# Fitting a nanobody to a DUF86 domain-containing protein

The target, a DUF86 domain-containing protein from Micrococcales: MTPAEAEAILALNDEIATALELRLDEAAFRSDWRVRFAAERVIERVFQATEAIDADRRESYFGVDGARYLRGLRNRLSHNYLATDYDIIWETISVDLPAVSDRLSDDATAAKTVLADAIAESAGNEDEWRGAHLRPTRNVDN

The starting binder, a nanobody (VHH): QVQLQESGGGLVQPGGSLRLSCAASGTTVSASLMGWYRQAPGKERELVASISRFGTTRYAESVEGRFTISRDNVKNTLYLQMNSLKPEDTAMYYCRDRLSNSWGQGTQVTVSS

The predicted pose of the binder on its target:
Amino acid sequence: MTPAEAEAILALNDEIATALELRLDEAAFRSDWRVRFAAERVIERVFQATEAIDADRRESYFGVDGARYLRGLRNRLSHNYLATDYDIIWETISVDLPAVSDRLSDDATAAKTVLADAIAESAGNEDEWRGAHLRPTRNVDN
Amino acid sequence: QVQLQESGGGLVQPGGSLRLSCAASGTTVSASLMGWYRQAPGKERELVASISRFGTTRYAESVEGRFTISRDNVKNTLYLQMNSLKPEDTAMYYCRDRLSNSWGQGTQVTVSS
Repeated sequence: MTPAEAEAILALNDEIATALELRLDEAAFRSDWRVRFAAERVIERVFQATEAIDADRRESYFGVDGARYLRGLRNRLSHNYLATDYDIIWETISVDLPAVSDRLSDDATAAKTVLADAIAESAGNEDEWRGAHLRPTRNVDN
Repeated sequence: QVQLQESGGGLVQPGGSLRLSCAASGTTVSASLMGWYRQAPGKERELVASISRFGTTRYAESVEGRFTISRDNVKNTLYLQMNSLKPEDTAMYYCRDRLSNSWGQGTQVTVSS
């Protein structure tokens, strides 16, 4: 696991944490457009976070079917494809993403250690590192 | 146009097994939340099992451990394997595609002692 992959795994974990909060109140999801908008945004951000994660890790988190769905979703998102049935969105945030969270949890813990070790190594070389540049963030094409 | 065609129902003794099939056209079963529902006479239609785009399955408590939902992406077909059937499982069974909000016509399952 590289530091860059560790960052992507933690970003994925953070987006799923939002799904875990939104799923606590199905009545709010069905009555409040703001909750539904947040759920749709979480799903899009989950997809974006997976693009920097190795294919084998994606399959271990999402399963064979989930990994295939994610590969196909790229083209649908670039054409503004969104699920029109709120029950599909609800199933994604209330069942699918919690199951991904369970399978992700060991790697999310490992990712925190990878980044902590990278930070400690950088701190130990701080004088040599003072002119160092932050790794540029890449614009992810939607 | 989405079309869903159920098959595999019939008369079976308690403890027996059946496999239901739902052949789909005009939709892709792996890209939707697919489900099996059942309706017994005088009762409301209830969810029996579902499978999501991510392959996550859910079951009604009354069938968990006895029924298995699955799909075949090549044949574009949804399945329900029903084992250890009980008289209480007697119902009309329907396939549903949530993406298109489509239903099949149903297949009758009768479990008689």

The site was mostly helical and mixed hydrophobic target residues, such as F62, Y69, L73 and I88, with charged ones, such as D65, R76, E91 and D96. Numbering runs sequentially along each chain and follows no antibody scheme. All structures and outcomes here were computed from predicted interfaces, and none was measured.

The starting nanobody had no reliably predicted position on the target. Each step made replacements in the best design so far, called the template.

## The CDR1 and CDR2 surface

Step 1 introduced S30T in CDR1 and R53L in CDR2, and was predicted to improve binding. The nanobody now took a defined position, with L53 against target Y69 and I88, and T30 grazing target D65 and R68. Leucine plausibly suited that hydrophobic patch better than a charged arginine, although the two replacements were not tested separately. Both entered the template.

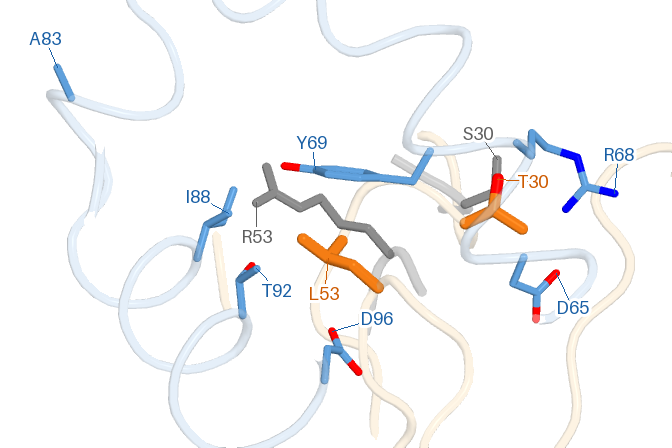
R53L and S30T near target D65, R68, Y69 and I88, with old side chains gray, new ones orange and target residues blue. Here and below, any dashes link polar atoms that lie close in one sampled model; the text goes by what most predictions agree on, which may be fewer bonds.

Step 2 combined S52K, L53T, F54M and G55Q, and computed binding went down. In the template, the nanobody's S52 and the backbone of F54 hydrogen-bonded to target D96, while F54 lay among target F62, G66, Y69 and V100. The variant could not be placed reliably and was discarded. Larger side chains at 52 and 55 may have crowded the loop, or the lost aromatic ring may have mattered.

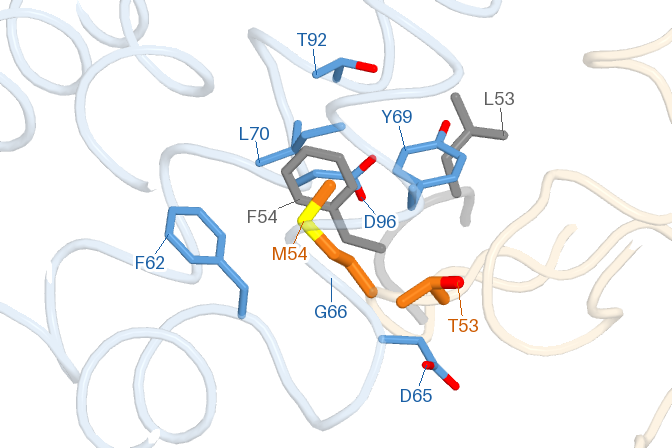
F54M and L53T beside target F62, G66, Y69 and D96.

With T30Q and L53V, step 3 underperformed badly in silico. No clear binding position remained. Valine is hydrophobic but shorter than leucine, so it may have failed to reach target Y69 and I88, though the glutamine could also have contributed.

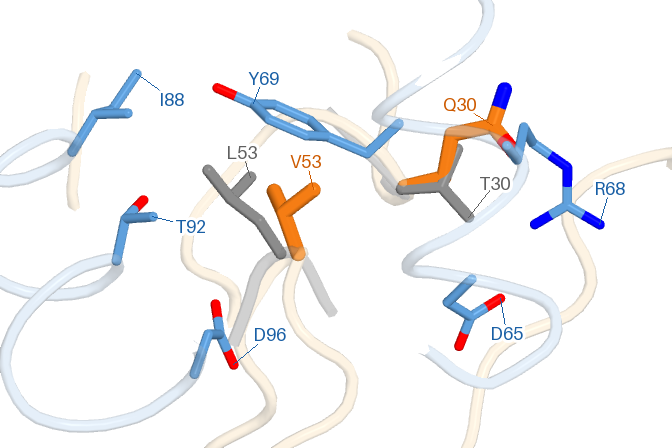
L53V and T30Q laid onto the template's pose, near target D65, R68, Y69 and I88.

Step 4 made the single replacement L33F, and the variant was predicted to bind far more weakly. The nanobody's L33 had rested against target E91, whereas phenylalanine left the complex unresolved. A rigid ring was perhaps too bulky for that space.

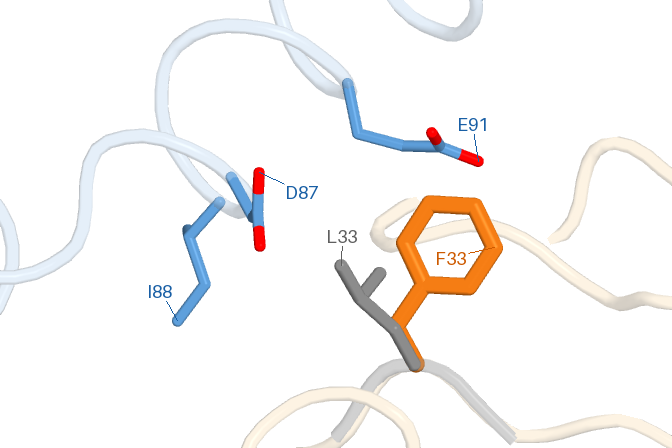
L33F overlaid on the template's pose beside target D87, I88 and E91.

The pair T30S and L33A, in step 5, was inferior by the score. Again the model found no dependable arrangement. Alanine lacks most of the side chain with which L33 had met target E91. Together with step 4, this suggested a preference for medium size at 33, although the effect of T30S could not be separated.

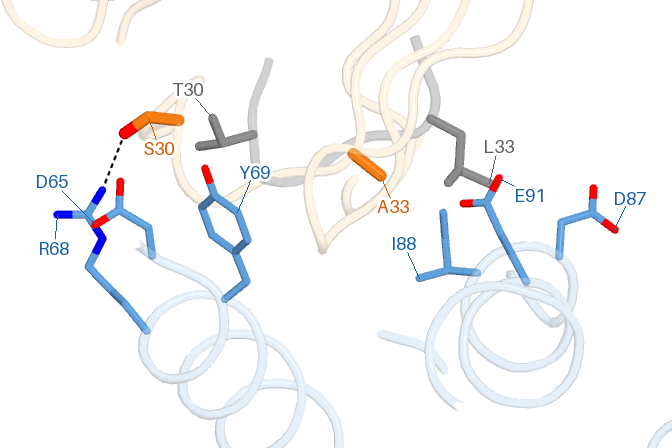
L33A and T30S with target D65, R68, I88 and E91.

Step 6 tried L53D, and computed binding fell sharply. The leucine's contacts with target Y69 and I88 gave way to an uncertain placement. Burying a carboxylate costs it its surrounding water, and nearby target D96 may have added repulsion. The template remained that of step 1.

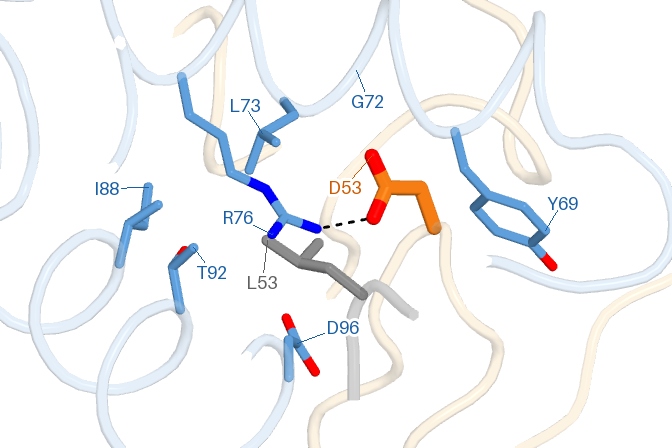
L53D among target Y69, L73, I88 and D96.

## CDR3 and its neighboring loops

Step 7 brought together T30D, G55K, T56K and L99D, and was predicted to impair binding severely. The template's T56 had touched target V95 and hydrogen-bonded to target D96, while its L99 lay against target I88. The variant had no settled position. A charge in place of that leucine was one plausible cause, but no replacement could be singled out.

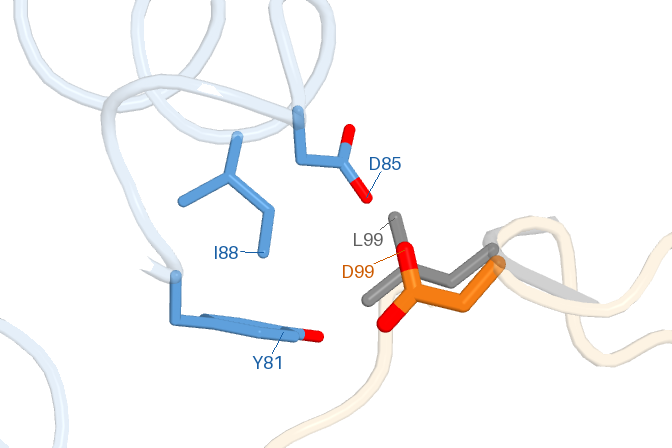
L99D laid onto the template's pose near target Y81, D85 and I88.

In step 8, R98I was far inferior by the score. The nanobody's R98 had formed a salt bridge with target E91, and with isoleucine no convincing complex emerged. Either the lost charge or the new branched shape could have been responsible, and this step alone could not distinguish them.

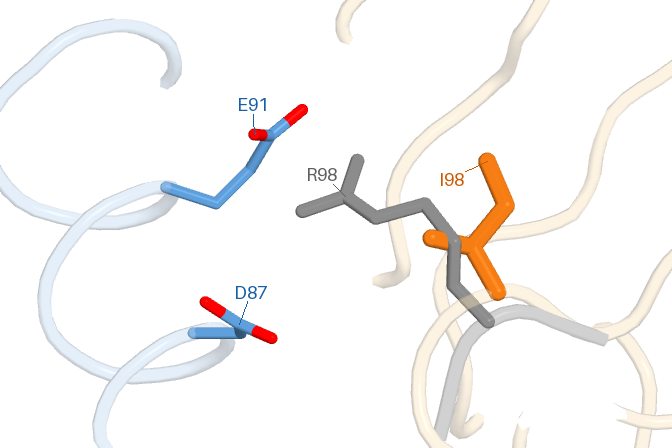
R98I superimposed on the template's pose beside target D87 and E91.

Step 9 made S52N, L53T, F54Y and L99V, and computed binding dropped steeply. The nanobody could no longer be positioned with confidence. Although chemically modest, these replacements altered the serine bonded to target D96, shortened both leucines touching target I88, and added a hydroxyl to the ring beside target F62. Several small mismatches may have accumulated.

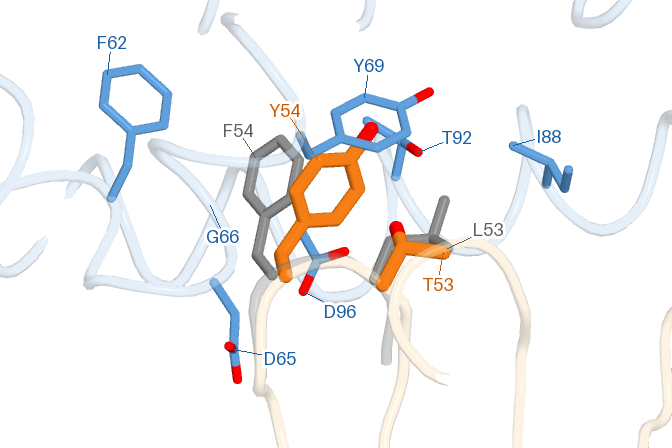
F54Y and L53T laid onto the template's pose, with target F62, Y69, I88 and D96.

Step 10, comprising T30W, L33I, T56W and R98H, greatly underperformed in silico. Its placement was uncertain. Tryptophan may have been too large where T56 had met target V95 and D96, and the replacements at 33 and 98 both altered partners of target E91. The template was still unchanged.

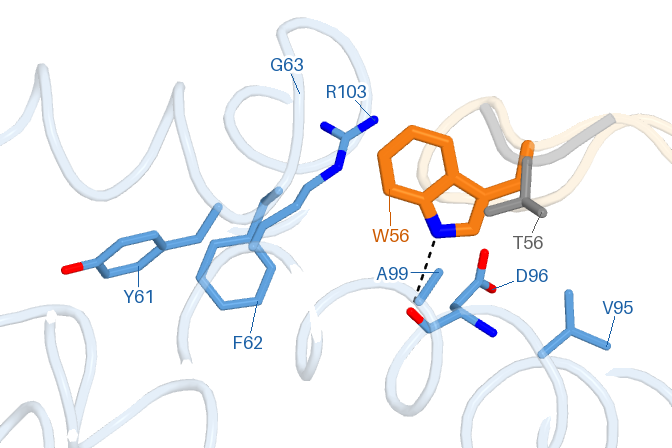
T56W near target F62, V95, D96 and R103.

Step 11 tested R98A, and computed binding went up. The salt bridge to target E91 disappeared and the nanobody shifted, so that A98 lay against target I88 and made a backbone hydrogen bond to target R76. In CDR1, T28 and T30 gained hydrogen bonds to target R68 and D65 respectively, and A31 also met that aspartate. Meanwhile L53 left target I88, and F54 left target G66 and Y69.

The salt bridge was therefore dispensable. Since isoleucine had also removed it, alanine's small size was probably what permitted the new fit. R98A joined the template.

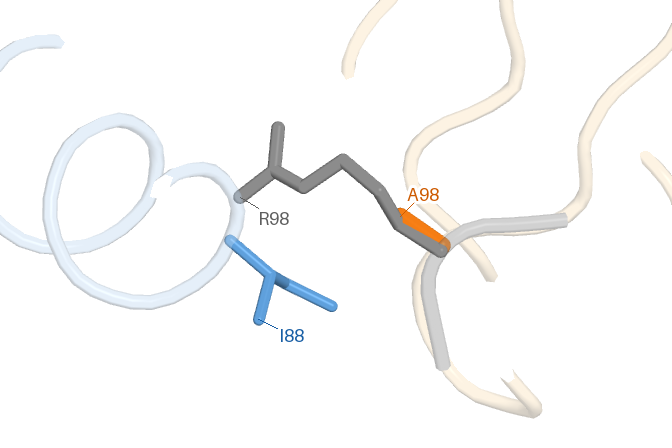
R98A beside target I88, with the previous binder laid onto the new pose.

## Around target Y69

Step 12 combined T30H, L53H, L99F and N101D, and the variant was predicted to bind much more tightly. The nanobody's H53 kept the leucine's contact with target Y69 and added a hydrogen bond to the backbone of target F62. Its F99 covered target G72, L73 and I88, as L99 had, and also reached target Y69, although the backbone hydrogen bond from 99 to target R76 was lost. The nanobody's A31 moved from target D65 to Y69 as well.

At the margins, H30 gave up the threonine's hydrogen bond to target D65, and D101 only brushed target R76, which now lay near the nanobody's like-charged R96. The contacts pointed toward 53 and 99, but this step isolated neither. All four replacements were carried forward.

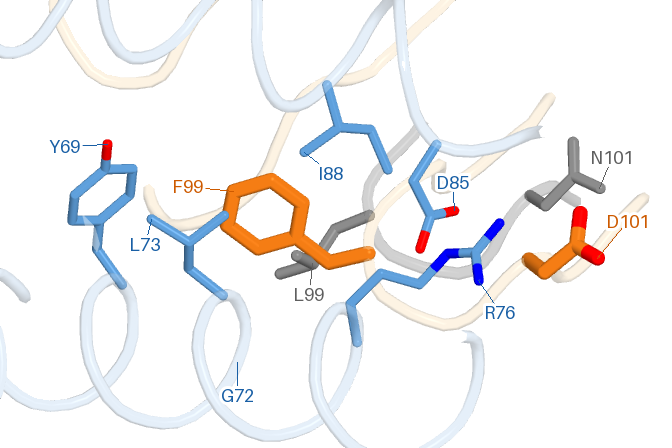
L99F and N101D with target Y69, G72, L73, R76 and I88.

Step 13 restored the starting residue through H53R and was predicted to impair binding greatly. The histidine's contacts with target F62 and Y69 gave way to an undefined complex. Arginine can also donate hydrogen bonds, but its length and charge apparently made it a poor substitute for a compact ring.

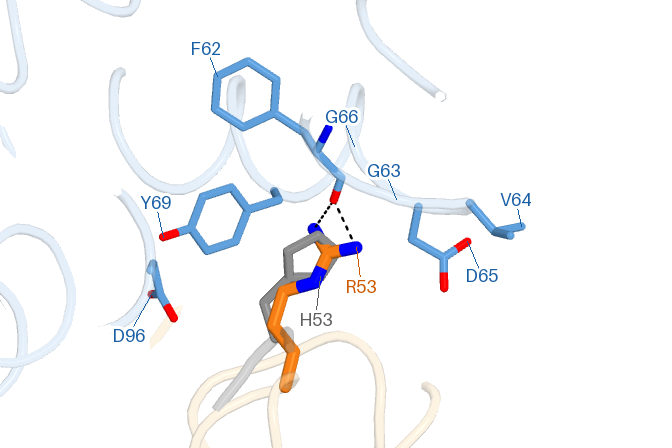
H53R near target F62, D65, G66 and Y69.

After H53L in step 14, computed binding also fell a long way. No reliable placement survived, even though leucine had served in earlier templates. Its side chain cannot hydrogen-bond to the backbone of target F62, and the remodelled interface may have come to depend on that bond. A residue's value evidently varied with its neighbors, and H53 stayed.

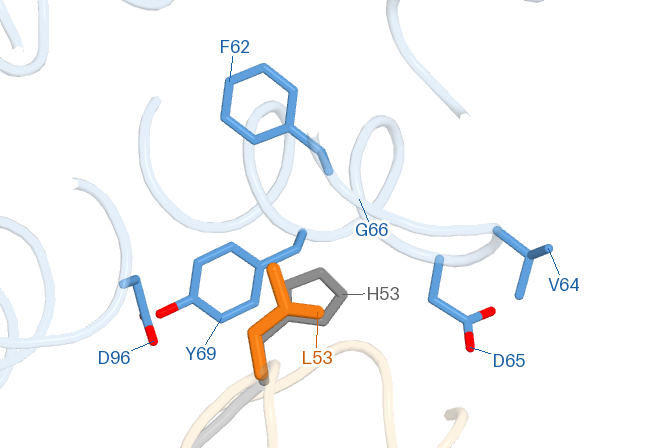
H53L beside target F62, G66, Y69 and D96.

The reversal F99L, in step 15, was far inferior by the score. This time the complex remained defined. The nanobody's L99 touched target Y69, G72 and L73 but missed I88. Elsewhere S52 lost contact with target E91, and D101 settled against target R76. This single replacement showed that phenylalanine mattered, probably because its broad ring spanned the whole hydrophobic patch, and F99 was retained.

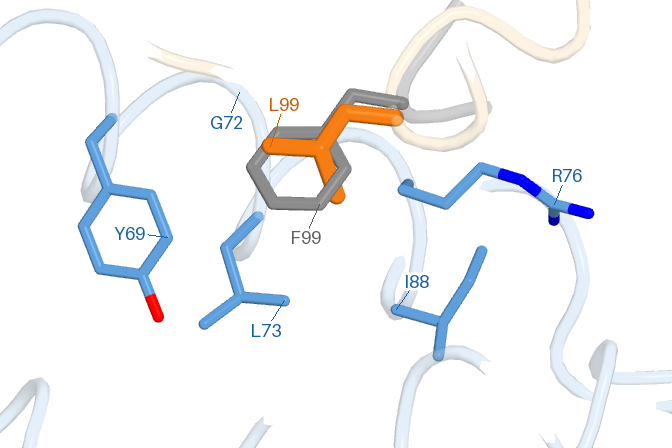
F99L against target Y69, G72, L73 and I88.

## Around target R76 and E91

Step 16 paired R96E with D101Q, and the variant was predicted to bind more weakly. The nanobody's R96 had sat close to target R76, an apparent repulsion, but E96 made no lasting target contact and Q101 only skimmed target R76 and N80. Both L33 and S52 lost contact with target E91, A31 moved from target Y69 to D65, and H53 gained target D65 and G66. The lost packing may have outweighed any electrostatic relief, and the pair was dropped.

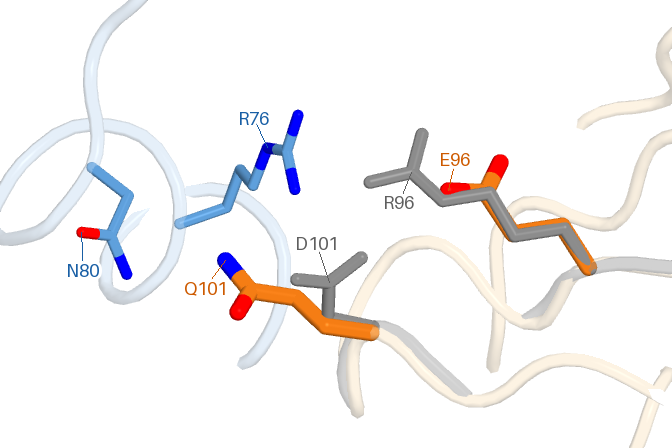
D101Q and R96E near target R76 and N80, with the previous binder laid onto the new pose.

Step 17 introduced T28S and L33D, which underperformed by a wide margin in silico. The template's T28 had only light contact with target D65 and R68, whereas L33 rested on target I88 and E91. The variant had no trustworthy placement. Aspartate was the likelier cause, since it would bring a negative charge to both a hydrophobic side chain and a glutamate, but it was not tested alone.

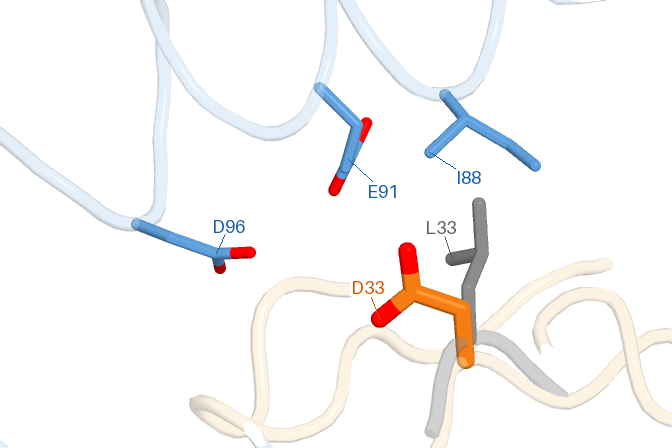
L33D laid onto the template's pose beside target I88, E91 and D96.

In step 18, S100I sent computed binding sharply down. Neither serine nor isoleucine at this nanobody position touched the target consistently, yet L33 and S52 both lost their packing against target E91. Direct contacts at 100 did not explain the result, although a change in CDR3 shape was possible. The template kept S100.

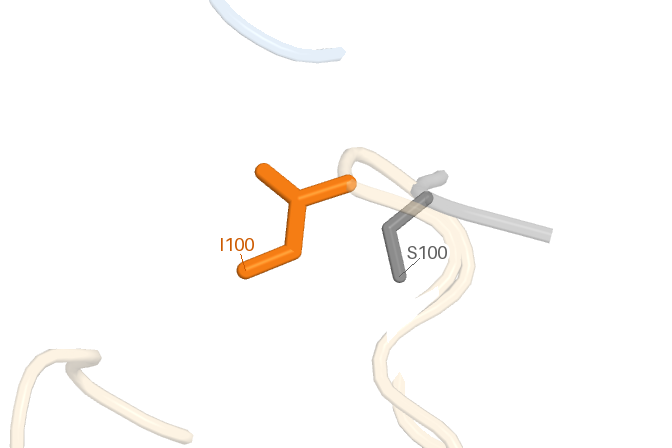
S100I, with no target residue close enough to be drawn.

## The interface as a whole

The best design was the template formed in step 12: QVQLQESGGGLVQPGGSLRLSCAASGTTVHASLMGWYRQAPGKERELVASISHFGTTRYAESVEGRFTISRDNVKNTLYLQMNSLKPEDTAMYYCRDAFSDSWGQGTQVTVSS

It differed from the start by S30H, R53H, R98A, L99F and N101D, had a confidently modelled interface, and was predicted to bind far more tightly.

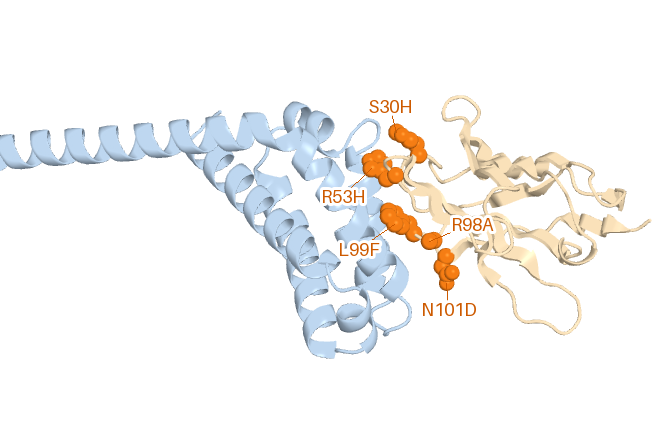
The final complex, with the target pale blue, the binder pale orange and the side chains that differ from the start as orange spheres.

The predictions favored a binder that covered the target's hydrophobic patch around Y69 and I88 while hydrogen-bonding at its borders. Single replacements gave the clearest support for three nanobody residues: a broad aromatic F99 spanning target Y69, G72, L73 and I88; a compact, polar H53 touching target Y69 and bonding to the target backbone at F62; and a small A98, whose backbone bonded to target R76.

The favored design also kept a medium-sized hydrophobic L33 against target I88 and E91, an aromatic F54 against target F62 and V100, a small S52 beside target E91, and T56 on target V95. Positions 52, 54 and 56 were changed only in groups, so their individual needs were less certain. The nanobody's R58, which formed a salt bridge with target E91, was never varied.

The predictions disfavored aspartate or arginine at binder position 53, a large ring at 33, and isoleucine at 98 or 100. Within the final interface, they also disfavored a return to leucine at 53 or 99, and every variant that remained in place but lost packing against target E91 fared worse.